# Minibinder substitutions against the Metamorphoovirus tail assembly chaperone

Target, the Metamorphoovirus tail assembly chaperone: MSAELPEGMDIDDVRAHAMSLGFIGALINLTSTFLTAEDGSAEESEAEDALDEYLERVLDMGAEVAGKLLLTFASLIVQVADQESVQAWFNDQASRIGPYLAEAGLMPEPEEPAGE

Starting binder: MSKKELVELYLLILGIPEEYFKYVDFEADEEGGIVIYYDGEELFDGDEFMIKSNLILLLNNEEIARVILEYFGMSEEQIEEKIELLKKNKDKLQ

Predicted complex (target, then binder):
């Protein structure tokens, strides 16, 4: 009864914000390190190990928390990222995945097979 | 920047003003683990890297900071206040 929060603030909301904010920062930092590190370097493997550890902690917090985190990242992409670059990235990923899906019988062969 | 200063800055960004810090406790270990309590209730269970990486992210990416803080329900005035607070602590965070 004696403890108070600032007006309009709920402890459960603050906890969710504190945890999600913490994971956002750590995941972005480590992902950037992993993607820019030299292939096979100690920096790369250390970043990968740390990422695995944080992702395990996110999953241990449950699907609702993990889902909220994913939606937050999606919101950041929609609102902050350059949409032309995002679309180009998706188109590039689709062109890389198509041959594997066609090989597995899940979609038609691409018109211009990658790497041939 | 001390662990106490880091925790307090994090709480200020989250919207807990300094006058409420009398309800705050935290535990820290040698491996960087940090658990923050508000009136005995666990508020955060993570580490120094999580907190510092976030504060640095928000400091260096004002547009990202605005999106996240708006998502947390903060007003434009509150958001501007938090951005200025981060800038004030720039040298300590680097």
């Amino acid at each position: 009864m004696s403890a108070e929060l600032p007006e309009g603030m709920d402890i459960d909301d603050v906890r969710a914000h504190a945890m999600s904010l913490g994971f956002i920062g750590a995941l972005i930092n480590l992902t950037s390190t992993f993607l820019t590190a030299e292939d096979g370097s100690a920096e790369e493997s250390e970043a990968e190990d740390a990422l695995d550890e944080y992702l395990e902690r996110v999953l241990d917090m449950g699907a609702e928390v993990a889902g909220k985190l994913l939606l937050t990242f999606a919101s950041l992409i929609v609102q902050v990222a350059d949409q032309e670059s995002v679309q180009a990235w998706f188109n590039d990923q689709a062109s890389r995945i198509g041959p594997y899906l066609a090989e597995a019988g899940l979609m038609p062969e691409p018109e211009e097979p990658a790497g041939e | 920047m001390s662990k106490k200063e880091l925790v307090e800055l994090y709480l200020l960004i989250l919207g807990i003003p300094e006058e409420y810090f009398k309800y705050v406790d935290f535990e820290a270990d040698e491996e960087g683990g940090i658990v923050i309590y508000y009136d005995g209730e666990e508020l955060f269970d993570g580490d120094e890297f999580m907190i510092k990486s976030n504060l640095i992210l928000l400091l260096n990416n004002e547009e990202i900071a605005r999106v996240i803080l708006e998502y947390f329900g903060m007003s434009e005035e509150q958001i501007e206040e938090k951005i200025e607070l981060l800038k004030k602590n720039k040298d300590k965070l680097q």

All structures here are computed, and so is every verdict on whether a change strengthens, weakens or maintains binding; nothing is measured.

## Leucine in place of Glu41 and Glu42

The binder's Glu41 forms a salt bridge with the target's Arg15, and Glu42 hydrogen-bonds to that arginine through its own backbone. Predicted binding is essentially unchanged, so the starting design remains the current lead. Leu41 meets the target's Met1 and Ile11, perhaps offsetting the lost bridge, while Leu42 keeps the backbone bond.

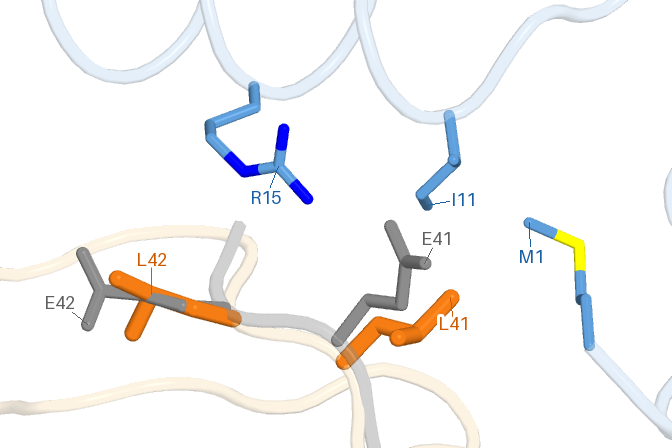
Leucines at binder positions 41 and 42 near Met1, Ile11 and Arg15, with old side chains gray, new ones orange and target residues blue. Throughout, dashed lines are the polar contacts of just the one model drawn; the text goes by what most predictions agree on, which may be fewer bonds.

## Arginine in place of Tyr20, histidine in place of Phe44

Tyr20 lies along the target's Glu4, Leu5 and Pro6, and Phe44 covers its Ala18 and Met19. The mutant gives a predicted loss. Arg20 only hydrogen-bonds to the Glu4 backbone, and His44 touches just Met19. Both substitutions give up nonpolar contact, so either could be responsible.

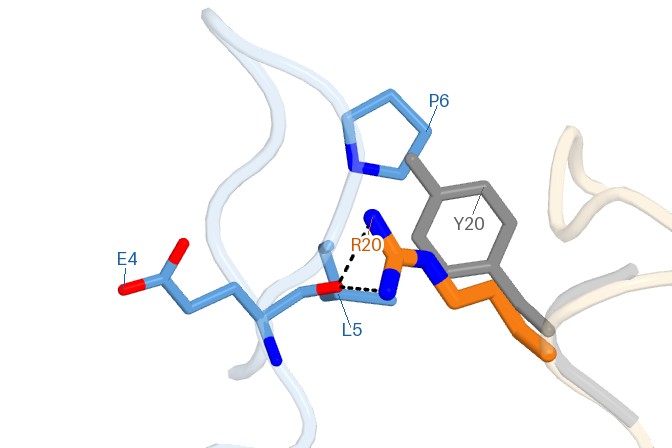
Arginine in place of Tyr20, beside the target's Glu4, Leu5 and Pro6.

## Isoleucine in place of Met50, asparagine in place of Tyr71

Met50 nestles against the target's Gly22, Phe23 and Tyr54, whereas Tyr71 only grazes its Thr72. A predicted loss follows. Asn71 hydrogen-bonds to the target's Ser75, but Ile50 misses Phe23, and the binder's nearby Phe49 and Ser53 shed contacts. A branched side chain may fit here less well than flexible methionine.

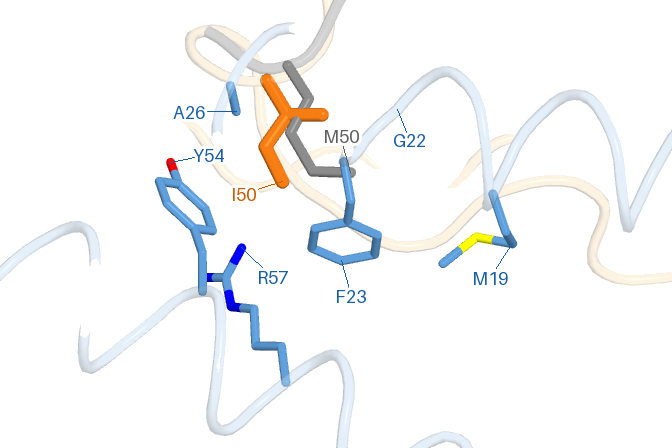
Isoleucine in place of Met50, near the target's Gly22, Phe23 and Tyr54.

## Leucine in place of Tyr23, valine in place of Ile64

Tyr23 touches the target's Ala3, and Ile64 its Val80. The prediction holds about level, and neither substitution is kept. Leu23 shifts to the target's Glu4, while Val64 reaches Leu76 as well as Val80. Both sites seem to tolerate a smaller hydrophobic residue.

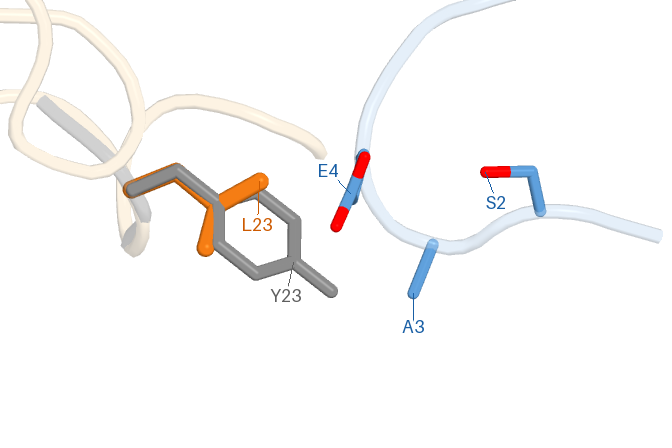
Leucine in place of Tyr23, by the target's Ser2, Ala3 and Glu4.

## Leucine in place of Tyr20 and Phe49

Tyr20 spans the target's Glu4 to Pro6, and Phe49, in the binder's third helix, sits among the target's Ala26, Asn29, Leu30 and Tyr54. This pair brings a predicted loss. Leu20 retains only Leu5, and Leu49 finds no stable partner. Leucine probably lacks the reach and breadth of these rings.

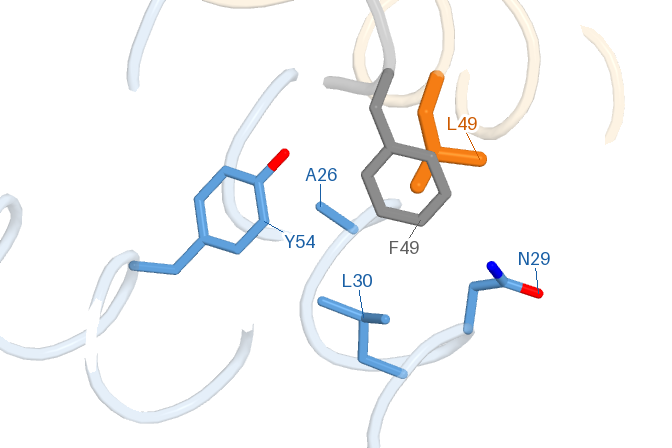
Leucine in place of Phe49, with the target's Ala26, Asn29, Leu30 and Tyr54.

## Histidine in place of Phe44, tyrosine in place of Asn54

Phe44 rests on the target's Ala18 and Met19, and Asn54 on its Leu21. The result is a predicted loss. His44 again lets go of Ala18, and the new tyrosine finds nothing beyond Leu21. The binder's Tyr10 also loses its hydrogen bond to the target's Gly22 backbone, suggesting that the pair unsettles the central interface.

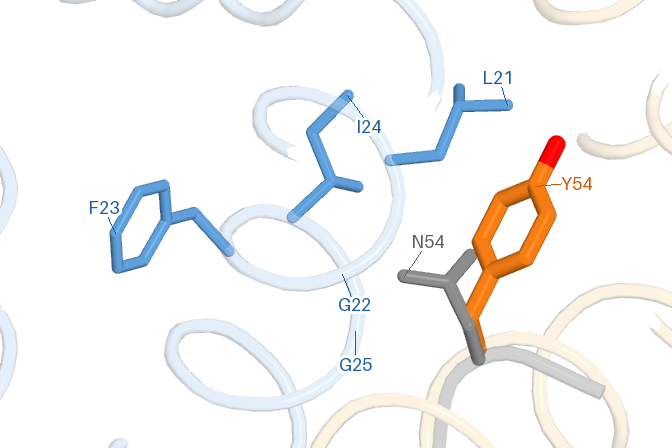
Tyrosine in place of Asn54, alongside target residues Leu21 to Gly25.

## Tryptophan in place of Glu42, valine in place of Ile64

Glu42, in the binder's third strand, holds the target's Arg15 only by a backbone hydrogen bond, and Ile64 touches the target's Val80. This mutant earns a predicted gain and becomes the current lead.

Trp42 keeps the bond and lies against Arg15 and Met19, while Val64 moves to the target's Leu76. Since Val64 appeared earlier in a neutral pair, tryptophan is the likelier cause. Its broad ring can cover both methionine and the nonpolar stem of arginine.

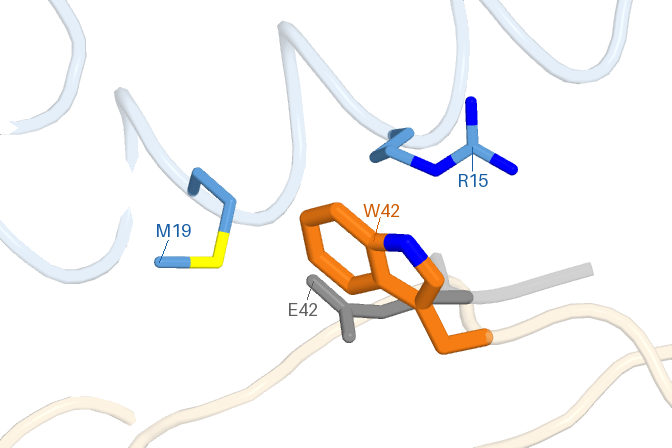
Tryptophan in place of Glu42, next to the target's Arg15 and Met19.

## Tryptophan in place of Tyr38, histidine in place of Ser53

Tyr38 hydrogen-bonds to the target's Glu4 backbone and contacts its Leu5 and Ile11, while Ser53 faces its Gly25 and Asn29. Against the current lead, this is a predicted loss. Trp38 adds the target's Ala3 but drops the Glu4 bond, and His53 bonds to Asn29 but leaves Gly25. Both may be too bulky to reproduce the original fit.

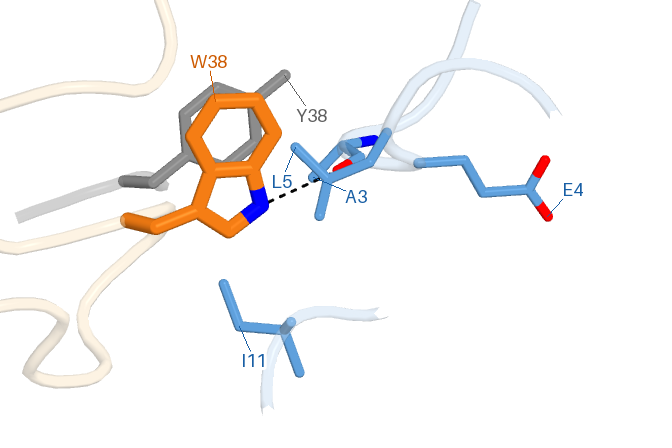
Tryptophan in place of Tyr38, among the target's Ala3, Glu4, Leu5 and Ile11.

## Isoleucine in place of Tyr20, leucine in place of Tyr23, threonine in place of Asp47

Tyr20 contacts the target's Leu5 and Pro6, and Tyr23 its Ala3. Asp47 hydrogen-bonds to the target's Tyr54 and pairs with its Arg57. The predicted loss is large.

Ile20 slides from Pro6 toward Ala3, which Leu23 still touches. Thr47 keeps the hydrogen bond but, being uncharged, cannot form the salt bridge. Leu23 was tolerated before, so suspicion falls on the other substitutions.

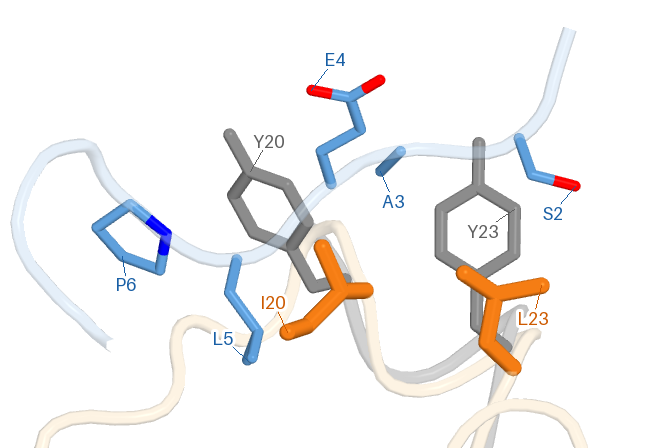
Isoleucine and leucine in place of Tyr20 and Tyr23, along target residues Ser2 to Pro6.

## Phenylalanine in place of Trp42, tyrosine in place of Asp45

Trp42 covers the target's Arg15 and Met19, and Asp45 only brushes Met19. Together the substitutions produce a predicted loss. Phe42 keeps just the backbone bond to Arg15, and Tyr45 adds no real contact. Like leucine earlier, phenylalanine seems too small to do tryptophan's job.

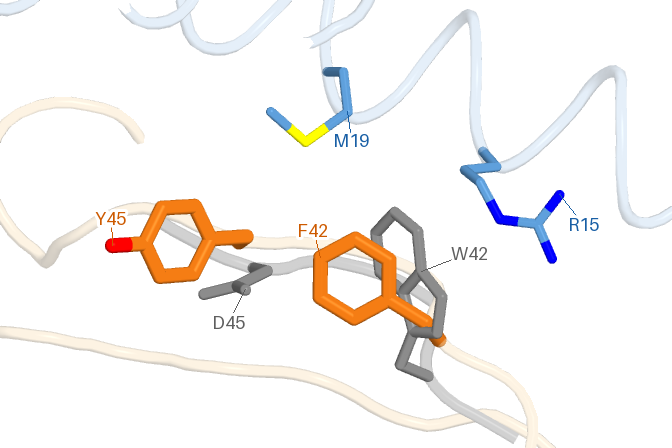
Phenylalanine and tyrosine in place of Trp42 and Asp45, near the target's Arg15 and Met19.

## Phenylalanine in place of Met50 and Asn54

Met50 contacts the target's Gly22, Phe23 and Tyr54, while Asn54 touches the target's Leu21 and hydrogen-bonds to its backbone. A large predicted loss results. The mutant cannot be placed reliably on the target, so its contacts are unknown. Rigid rings one turn apart may simply crowd this closely fitted face.

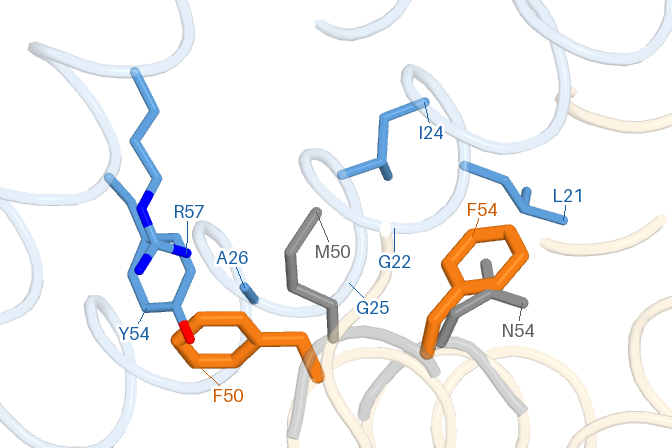
Phenylalanines at binder positions 50 and 54, overlaid on the earlier design's pose near the target's Leu21, Gly22 and Tyr54.

## Phenylalanine in place of Tyr38, glutamate in place of Asp45

Tyr38 bonds to the target's Glu4 backbone and leans on its Leu5 and Ile11, whereas Asp45 skims its Met19. These conservative changes come out as a predicted loss. Phe38 keeps the nonpolar contacts and adds the target's Ala3, and Glu45 stays marginal. The missing hydroxyl plausibly matters, since tryptophan also lost the Glu4 bond.

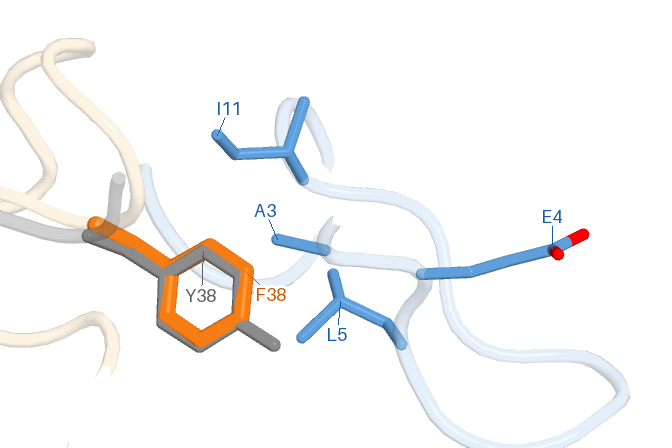
Phenylalanine in place of Tyr38, with the target's Ala3, Glu4, Leu5 and Ile11.

## Leucine in place of Ile13 and Ile16

Ile13 hardly reaches the target's Leu21, and Ile16 only skirts its Met9 and Val14. There is no clear predicted change, and the current lead stands. Leu13 remains peripheral and Leu16 picks up the target's Pro6, possibly balancing contacts lost by the binder's Tyr38 and Leu43.

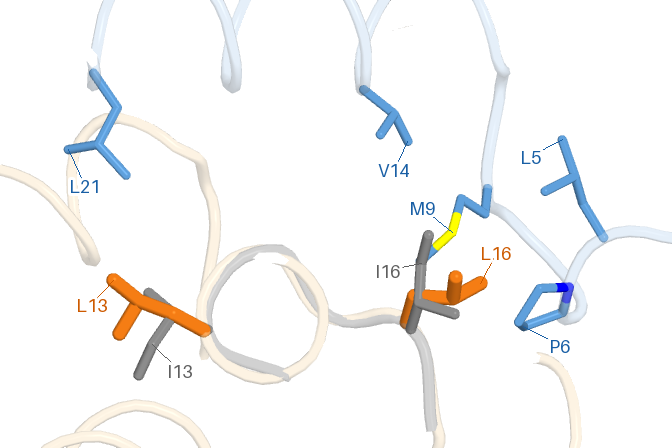
Leucines at binder positions 13 and 16, near the target's Pro6, Met9, Val14 and Leu21.

## Arginine in place of Glu41, valine in place of Met50, phenylalanine in place of Tyr71

Glu41 touches the target's Ile11 and pairs with its Arg15. Met50 sits against the target's Gly22, Phe23 and Tyr54, and Tyr71 hovers by its Lys68, Leu71 and Thr72. The combination registers a predicted loss.

Val50 keeps methionine's partners, and Phe71 settles onto Leu71 and Thr72. Arg41 keeps Ile11 but loses the salt bridge. Leucine did so without evident cost, so repulsion from Arg15 is a better guess, though valine may also fill its site less fully.

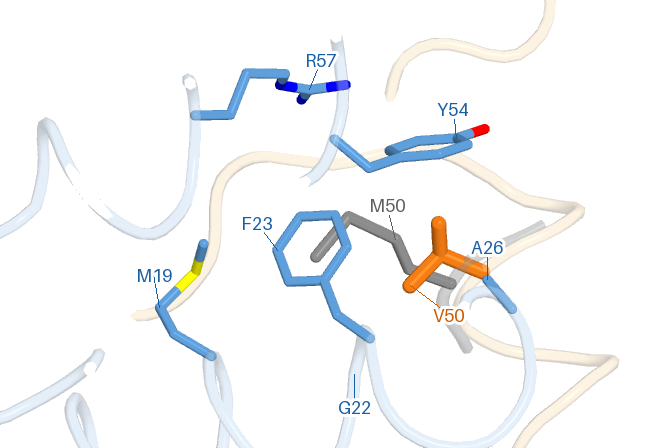
Valine in place of Met50, facing the target's Gly22, Phe23 and Tyr54.

## Tyrosine in place of Phe44, phenylalanine in place of Tyr71

Phe44 lies over the target's Ala18 and Met19, and Tyr71 is only loosely near its Lys68, Leu71 and Thr72. Here the models return a large predicted loss.

Tyr44 keeps its partners and Phe71 engages its neighbors more closely, yet the binder's Asp47 loses its hold on the target's Tyr54 and Arg57. The added hydroxyl may displace the nearby loop. That would fit histidine's poor showing at position 44, although neither substitution is tested alone.

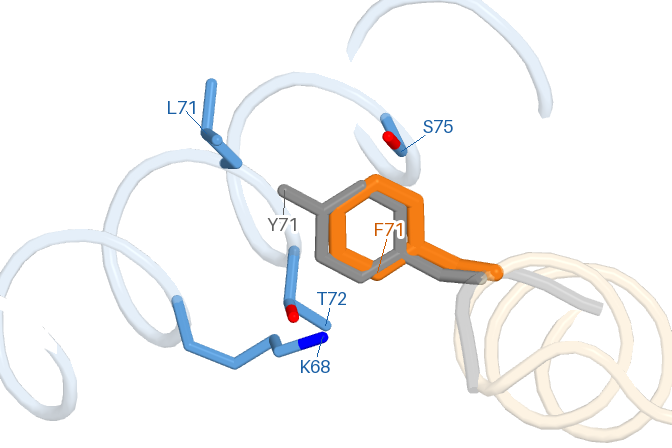
Phenylalanine in place of Tyr71, by the target's Lys68, Leu71, Thr72 and Ser75.

## Valine in place of Leu14, tyrosine in place of Phe72

Leu14 touches the target's His17 and Ala18, and Phe72 its His17 and Leu21. With a predicted gain, this mutant takes over as the current lead. Val14 retains only Ala18, while Tyr72 extends its contacts to the target's Ser20, Ile24 and Lys68. The smaller valine may leave room near His17 for the ring to settle more snugly.

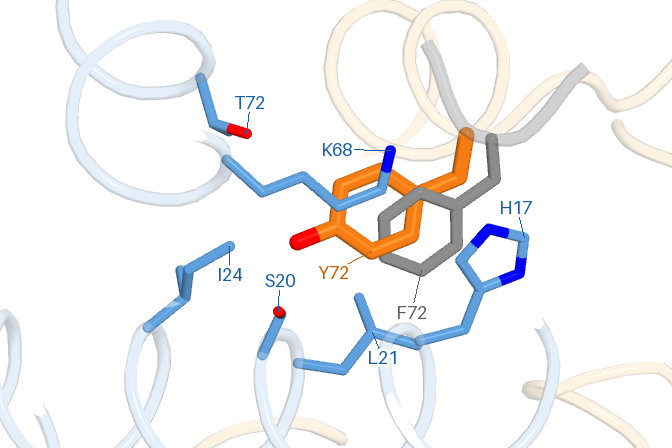
Tyrosine in place of Phe72, amid the target's His17, Ser20, Leu21, Ile24 and Lys68.

## Isoleucine in place of Leu43 and Asn54, phenylalanine in place of Tyr72

Leu43 contacts the target's Ile11, Val14 and Arg15, and Asn54 touches its Leu21 and bonds to that residue's backbone. Tyr72 sits among the target's His17, Ser20, Leu21, Ile24 and Lys68. The outcome is a predicted gain, and all these substitutions are kept.

Ile43 releases Arg15. Ile54 trades the hydrogen bond for contact across the target's Leu21, Ile24 and Gly25, and the binder's Ser53 now bonds to the target's Asn29. A compact hydrophobe probably suits this patch better than the rings tried earlier. Phe72 keeps all of tyrosine's partners, so those contacts apparently do not need the hydroxyl.

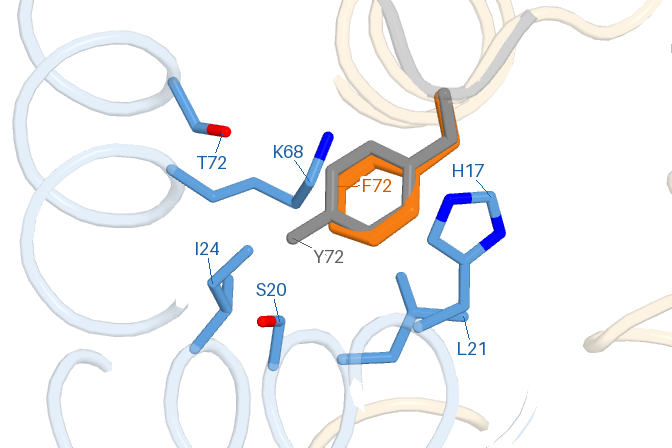
Phenylalanine in place of Tyr72, with the target's His17, Ser20, Leu21, Ile24 and Lys68.

## What the predictions favor

The last mutant is the best overall, with a confidently modelled interface and a large predicted gain over the start. It carries Val14, Trp42, Ile43, Ile54 and Val64.

Final binder: MSKKELVELYLLIVGIPEEYFKYVDFEADEEGGIVIYYDGEWIFDGDEFMIKSILILLLNNEEVARVILEYFGMSEEQIEEKIELLKKNKDKLQ

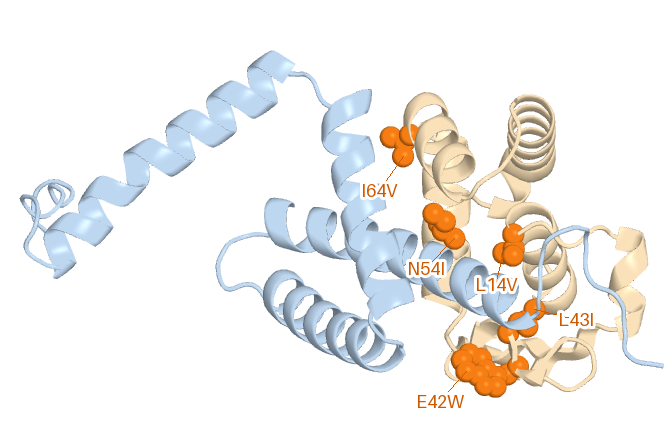
The final complex, with the target pale blue, the binder pale orange and side chains that differ from the start as orange spheres.

The predictions favor close nonpolar coverage of the target helix running from Ile11 to Leu30. On the binder, that means tryptophan at 42, phenylalanine at 44 and 49, flexible methionine at 50, compact isoleucine at 54, and an aromatic ring at 72 paired with valine at 14. Binder Tyr20 and Tyr38 hold the target's N-terminal loop, while Tyr10 hydrogen-bonds to the backbone of its Ala18 and Gly22. Asp47 seems worth keeping beside the target's Tyr54, though its salt bridge is absent from the final model.

Mutants with predicted losses argue against rings at binder positions 50 and 54, branched residues at 50, polar rings at 44, positive charge at 41, and replacing Tyr20, Tyr38 or Phe49. Positions 13, 16, 23 and 64 look more forgiving. Because the substitutions always come in groups, each preference remains an inference.